The binder, a nanobody, covered a largely helical surface of the ModE molybdate transport repressor domain-containing protein from Eubacteriales, where aromatic, polar and charged side chains lay beside a short stretch of strand.

Target sequence: MDYQIRVKLKQEQIFFGPGVARLLRGIEHTGSLQAAAAEMGMSYSKAWRILHTAERELGFLLVHRRAGGNGGGSSQMTDQGQAFLERYERFEREVNAVAERLFADCFDGFSGPPDLKKPETGSTDSP

Starting binder: EVQLVESGGGLVQPGGSLRLSCAASGFTFSSYMMGWFRQAPGQEREFVALIMTSPSDTDYEDSAKGRFTISRDNAKNTVYLQMNSLKPEDTGVYFCAAALQGGSNFRGFDYWGQGTQVTVSS

Co-folded model of the target and the binder:
Amino acid sequence: MDYQIRVKLKQEQIFFGPGVARLLRGIEHTGSLQAAAAEMGMSYSKAWRILHTAERELGFLLVHRRAGGNGGGSSQMTDQGQAFLERYERFEREVNAVAERLFADCFDGFSGPPDLKKPETGSTDSP
Amino acid sequence: EVQLVESGGGLVQPGGSLRLSCAASGFTFSSYMMGWFRQAPGQEREFVALIMTSPSDTDYEDSAKGRFTISRDNAKNTVYLQMNSLKPEDTGVYFCAAALQGGSNFRGFDYWGQGTQVTVSS
């Protein structure tokens, strides 16, 4: 048995999470929103909307483009975008580190999934 | 001068259909991504649908998926929103919007229409 956590940030709406972080790192790697979206199996329209939502909620740009070419320019994270992404990634790592410790503690002594057809008699020592 | 002129709004019963059109002029339509937004009284304008310069590349807000279809005709400089299975919650003023694809940061839409009223009422 294992667990999964997805850390998402919100204000009026959820605007940042593991998907946005991957998209931004993909832009850093490829220089292109379209290419980064393609690496994730995400449509360009979805990727555009994700960044638009995030930048609107944050009030600053995460990505900028060079002037000078339709689709031929490069995309780069802004300094504010890089700094924010690093804060998010640290938060995500620290949440997962704490969760890993808590998961081990909370399920200490658990030997396996219960029989779904049995009455709950084996779990009487803890609510 | 850039103009976006919506049409096709009206009064329709729940379960009905409407097709909105947005005629664009004053820019190279094929270079612009297009969107539809709606605003109910006393509420903020909300995203409905987006279509990129590639007509097959679309995105929808969750409640519109499976009911609404955005499309574009670059020969007619027109974007459409086919709205099926309409619900009272779909009532509002529908705005067409345009932004240059690939030419600006992700700041949103550069141009907006005046809107067309859609009313879904029993």

All structures were predicted, and every outcome came from comparing modelled interfaces rather than from measurement. Numbering is sequential along each chain, with no antibody scheme, and all substitutions were in the binder.

Initially, the binder's CDR2 lay against target Y44, S45 and R49, CDR1 touched target W48, and CDR3 reached from the target's Y44 and W48 to its V63 and R65. This design was the first baseline, meaning the best design so far.

## Round 1: position 57

D to E at position 57 — predicted call: worse. In CDR2, binder D57 had hydrogen-bonded to the side chain and backbone of target S45. The variant could not be placed reliably, but since glutamate keeps the charge, its extra length may have spoiled that geometry.

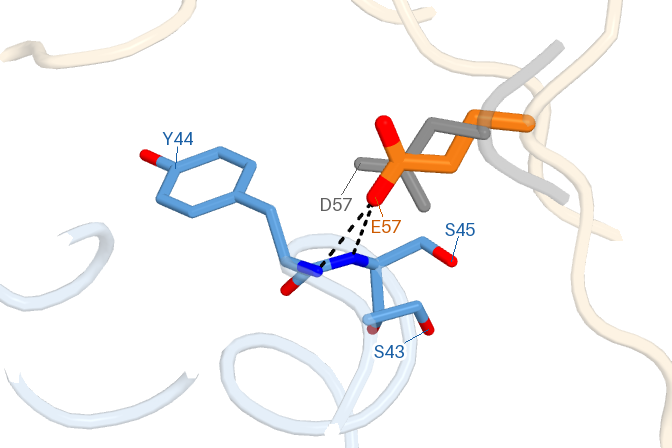
D to E at position 57 beside target S43, Y44 and S45, with the old side chain gray, the new one orange and target residues blue. Dashes in these pictures mark polar contacts in a single prediction; the text goes by what most predictions agree on, which may be fewer bonds.

## Round 2: position 101

Introduced into CDR3, Q to E at position 101 was a predicted setback for binding. Binder Q101 had rested against target Y44, and the variant's pose was uncertain. Glutamate is similar in size, so a negative charge beside that ring was possibly the difficulty.

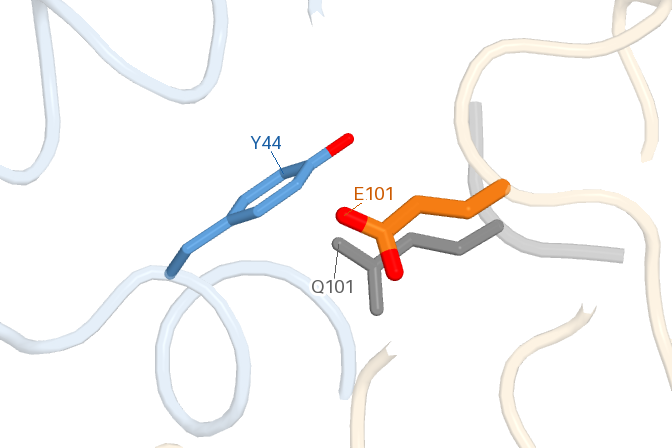
Q to E at position 101, with target Y44.

## Round 3: positions 57, 102 and 105

After D to V at position 57, G to S at 102 and N to Q at 105, predicted affinity was far lower. In CDR3, binder G102 had grazed target Y44 and R65, and binder N105 had met target L61. Valine cannot make aspartate's side-chain hydrogen bonds, but without a dependable pose or separate tests, the cause stayed open.

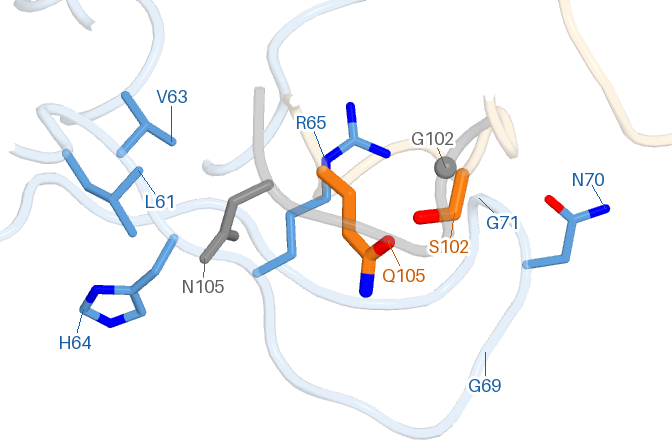
N to Q at position 105 and G to S at 102, overlaid on the earlier pose near target L61, V63, H64 and R65.

## Round 4: position 58

Against the baseline, T to V at position 58 likely tied on predicted binding. This CDR2 residue hydrogen-bonded to target S45 through its backbone, as valine also did, which probably made the hydroxyl dispensable. New contacts from binder F106 to target H52 and binder R107 to target G59 brought no clear benefit, and threonine stayed.

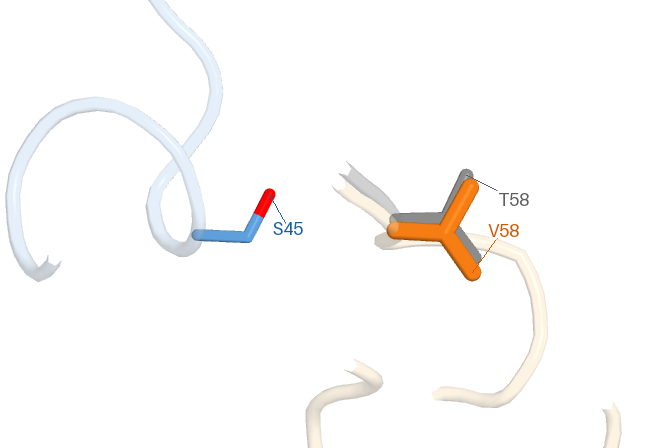
T to V at position 58, with target S45.

## Round 5: position 107

With R to L at position 107, the variant's predicted affinity increased. In CDR3, arginine had leaned on target L61. Leucine instead settled against target W48, L51 and E55, with a backbone hydrogen bond to target H52. Binder F106 gave up its own bond to that histidine and its packing against target W48 and L51, while binder L50 gained contact with target W48.

A compact hydrophobic side chain apparently suited this patch better than a long, charged one. The variant became the baseline.

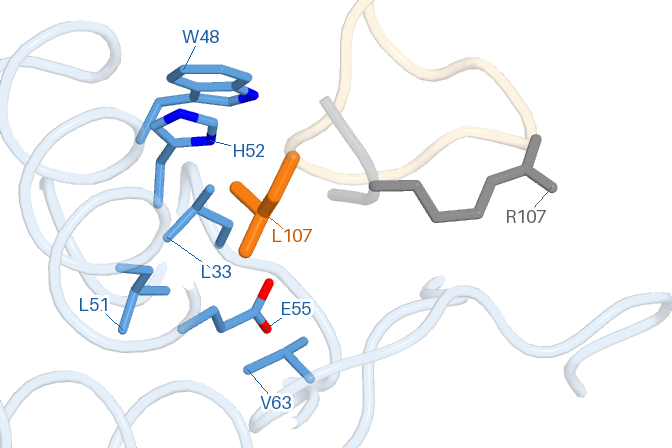
R to L at position 107, with the old binder overlaid on the new pose, near target W48, L51, H52 and E55.

## Round 6: position 109

F to Y at position 109 — predicted call: far worse. Binder F109 in CDR3 had lain against target W48. No trustworthy pose emerged, though the added hydroxyl may have lacked room or a hydrogen-bond partner.

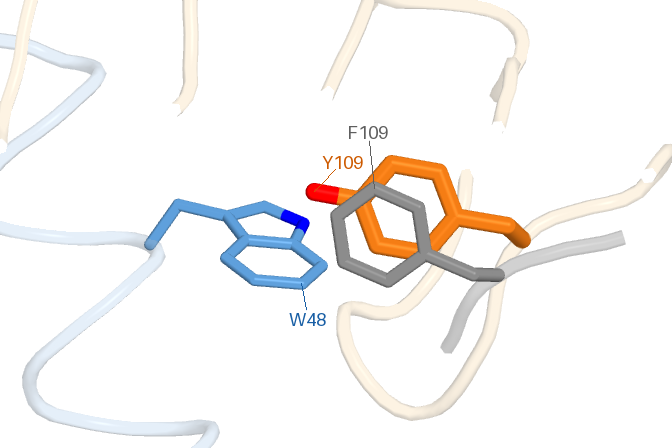
F to Y at position 109, with target W48.

## Round 7: positions 50, 99 and 106

Introduced together, L to V at position 50, A to K at 99 and F to L at 106 were a predicted improvement for binding. In CDR2, binder V50 kept contact with target W48 but lost target S45. In CDR3, binder K99 brushed target W48, where alanine had made no steady contact. Binder L106 retained the target's L33, V63 and H64 while releasing its R65 and S75.

Elsewhere, binder F47 and M52 gained target W48, binder F37 reached target H52, and binder L107 lost its backbone bond to that histidine. Smaller hydrophobic residues may have allowed a closer fit around the tryptophan, though no substitution could be credited alone. All three were carried forward.

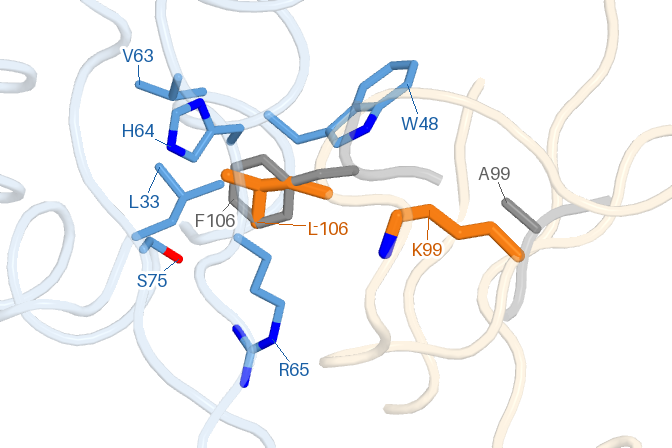
F to L at position 106 and A to K at 99, with target L33, W48, V63 and H64.

## Round 8: position 57

After D to W at position 57, modelled affinity was far lower. The variant had no reliable placement. A bulky indole presumably could not reproduce the small carboxylate's hydrogen bonds to target S45.

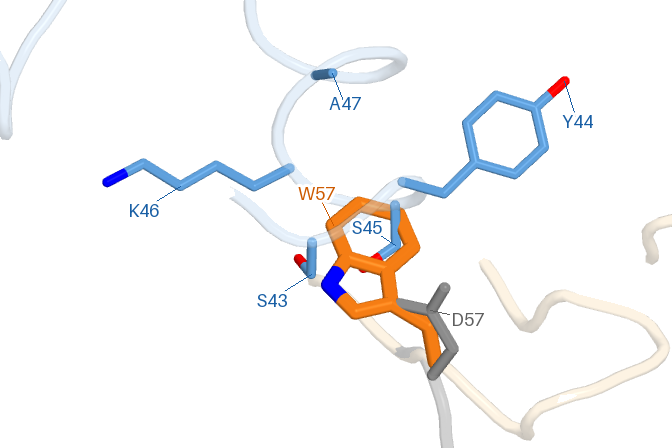
D to W at position 57, overlaid on the earlier pose beside target S43 through A47.

## Round 9: position 107

Against the baseline, L to N at position 107 likely lost heavily on predicted binding. Leucine had packed against target W48, L51, E55 and V63, with a backbone bond to the tryptophan. Asparagine instead hydrogen-bonded to target H52 and E55 and touched target L61, while binder L106 took over the backbone bond. The new polar contacts seemingly could not repay the lost hydrophobic packing.

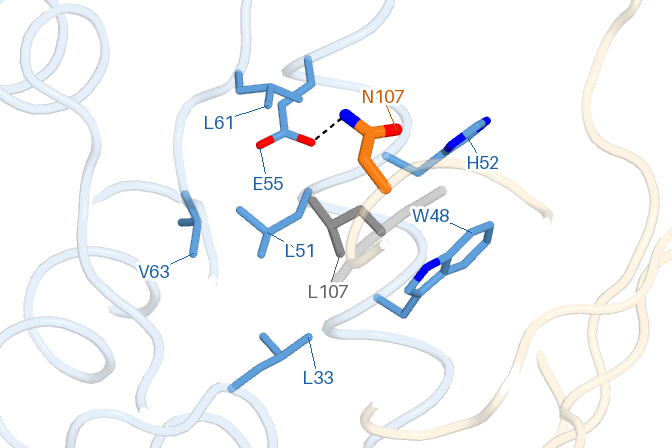
L to N at position 107, with target W48, L51, H52, E55, L61 and V63.

## Round 10: positions 59, 99 and 102

With D to W at position 59, K to I at 99 and G to I at 102, predicted affinity decreased sharply. Binder D59 in CDR2 had formed a salt bridge with target R49 and lain against target S45 and K46, whereas the CDR3 residues had made only glancing contact. Losing the bridge was a plausible cause, but the substitutions came together and the pose was unresolved.

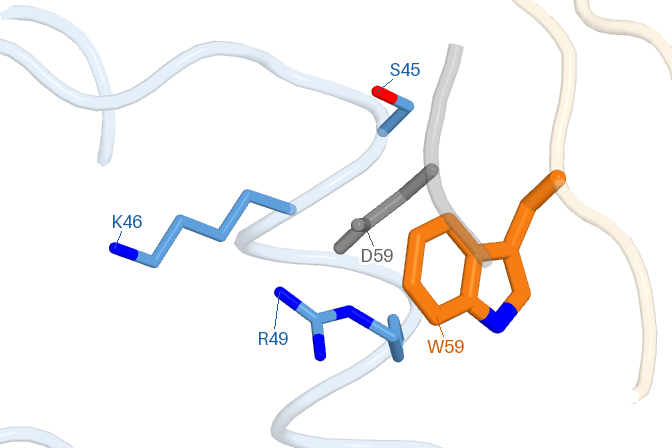
D to W at position 59, with target S45, K46 and R49.

## Round 11: positions 33, 59 and 104

M to Y at position 33, D to Y at 59 and S to A at 104 — predicted call: far worse. Binder M33 in CDR1 had rested on target W48, and binder S104 in CDR3 had skimmed target R65. With no convincing pose, removal of the salt bridge to target R49 could not be separated from possible crowding at the tryptophan.

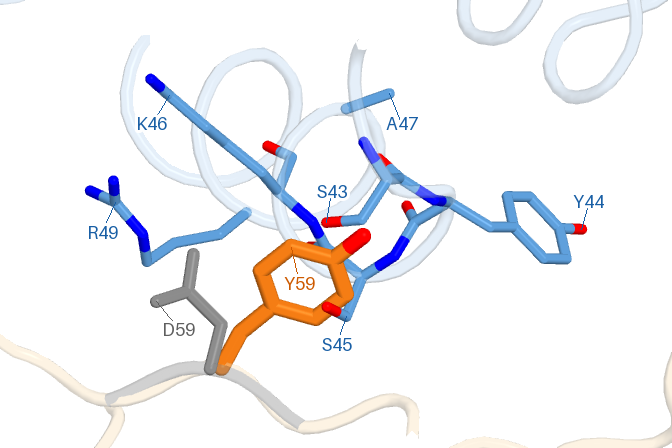
D to Y at position 59, overlaid on the earlier pose near target S45, K46 and R49.

## Round 12: position 57

Introduced into the baseline, D to Q at position 57 was a large predicted setback for binding. Glutamine lost the hydrogen bonds to target S45 and only grazed target S43. In the binder's framework, E44 and R45 lost their bonds to target R56, and F37 moved from target H52 to W48.

Binder M33 gained target Y44, and binder S104 made a backbone bond to target A67, without compensating. Such scattered changes suggested that the aspartate helped position the whole binder.

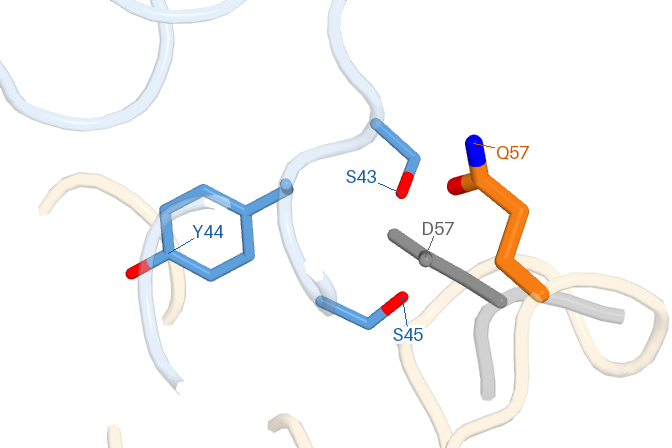
D to Q at position 57, with target S43, Y44 and S45.

## Round 13: position 107

After L to Y at position 107, expected affinity was much lower. The variant's contacts could not be established. Tyrosine may have been too large or too polar for leucine's place among target W48, L51 and V63.

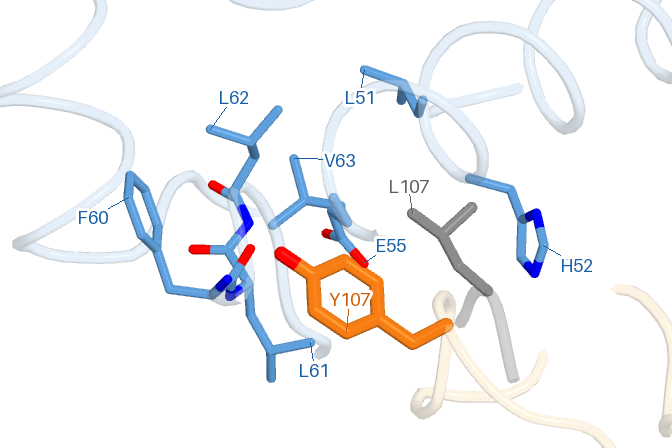
L to Y at position 107, overlaid on the earlier pose near target L51, H52, E55 and V63.

## Round 14: positions 52, 57 and 59

Against the baseline, M to G at position 52, D to N at 57 and D to F at 59 likely lost by a wide margin on predicted binding. CDR2 gave up methionine's packing against target Y44, S45 and W48, along with the carboxylates facing target S45 and R49. The pose was undetermined, and any of these losses could have contributed.

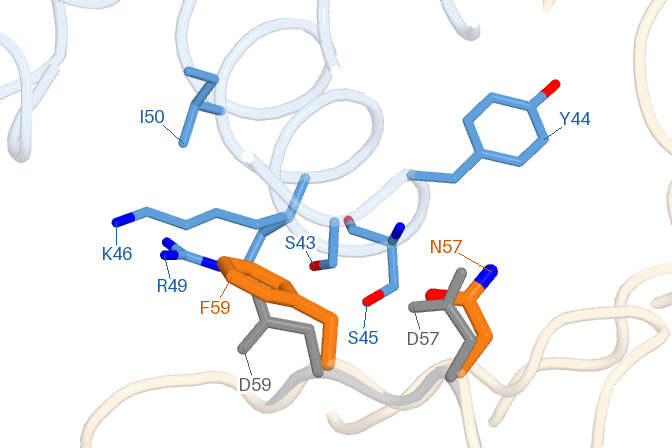
D to F at position 59 and D to N at 57, overlaid on the earlier pose near target S43, S45, K46 and R49.

## Round 15: position 103

With G to E at position 103, the variant's computed affinity decreased greatly. Either residue at this CDR3 position only brushed target R65. Binder S104 gained contact with that arginine, but binder F37 lost target H52, binder L106 lost target H64, and binder L107 lost its backbone bond to target W48. No salt bridge appeared, and glycine may have permitted a loop shape that glutamate disturbed.

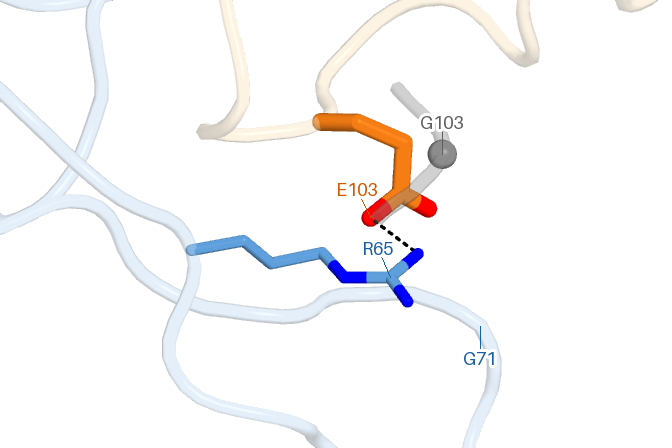
G to E at position 103, with target R65 and G71.

## Round 16: position 52

M to A at position 52 — predicted call: better. In CDR2, alanine kept contact with target Y44, gave up target W48 and gained a backbone hydrogen bond to target S45, while binder T58 lost its own. Binder M33 gained target Y44 and S45, and binder F37 shifted from target H52 to W48. Removing bulk probably let the target helix sit closer. This variant became the baseline.

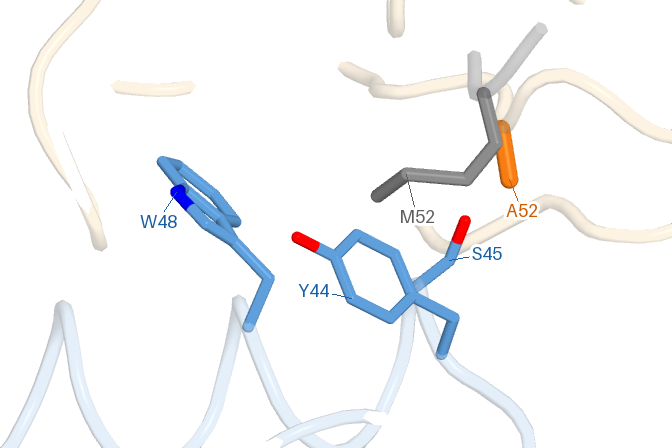
M to A at position 52, with target Y44, S45 and W48.

## Round 17: position 57

Introduced into this binder, D to Y at position 57 was a major predicted setback for binding. The baseline's aspartate had hydrogen-bonded to target S43, S45 and the backbone of Y44. The variant could not be positioned with confidence, and a large neutral ring presumably could not sustain that network.

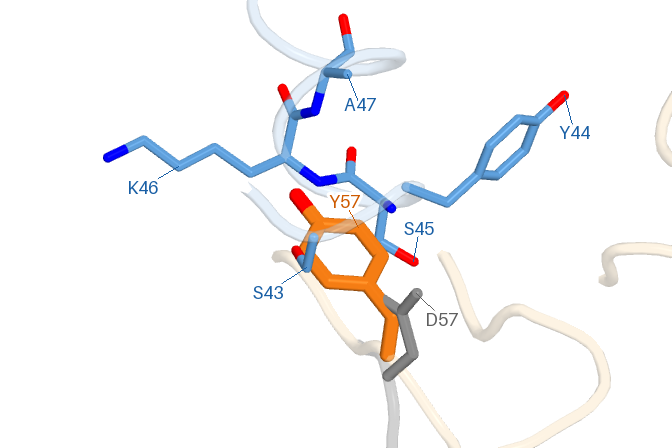
D to Y at position 57, overlaid on the earlier pose beside target S43 through A47.

## The resulting design

The best design came from round 16 and carried binder V50, A52, K99, L106 and L107. Its predicted binding was far better than the start's, with moderate confidence in the modelled interface.

Final binder: EVQLVESGGGLVQPGGSLRLSCAASGFTFSSYMMGWFRQAPGQEREFVAVIATSPSDTDYEDSAKGRFTISRDNAKNTVYLQMNSLKPEDTGVYFCAAKLQGGSNLLGFDYWGQGTQVTVSS

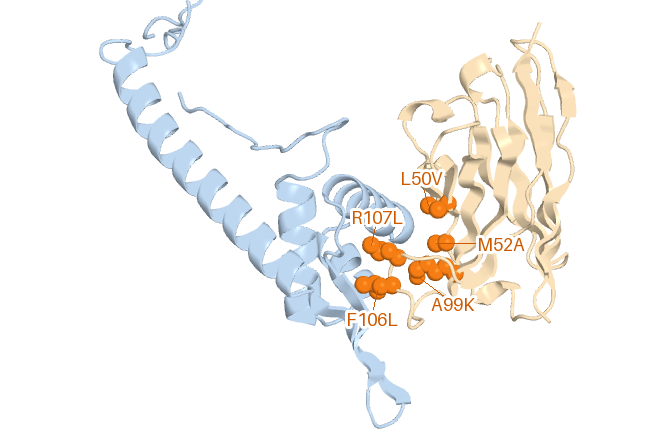
The whole final complex, with the target pale blue, the binder pale orange and side chains differing from the start as orange spheres.

The predictions favored aspartate at binder position 57, facing target S43 to S45, and leucine at binder position 107, against target W48, L51 and V63. Every alternative tried at either position fared worse. They also favored a small alanine at binder position 52 and mostly nonpolar packing around target W48, supplied by binder M33, F37, F47, V50 and F109.

Binder D59 appeared worth keeping opposite target R49, although it was never changed alone, and binder V50, K99 and L106 were supported only as a set. Salt bridges from binder E44 and E46 to target R56 went untested.

On the binder, the predictions argued against lengthening or neutralizing D57, placing polar or bulky residues at 107, adding a hydroxyl to F109, and putting glutamate at 101 or 103.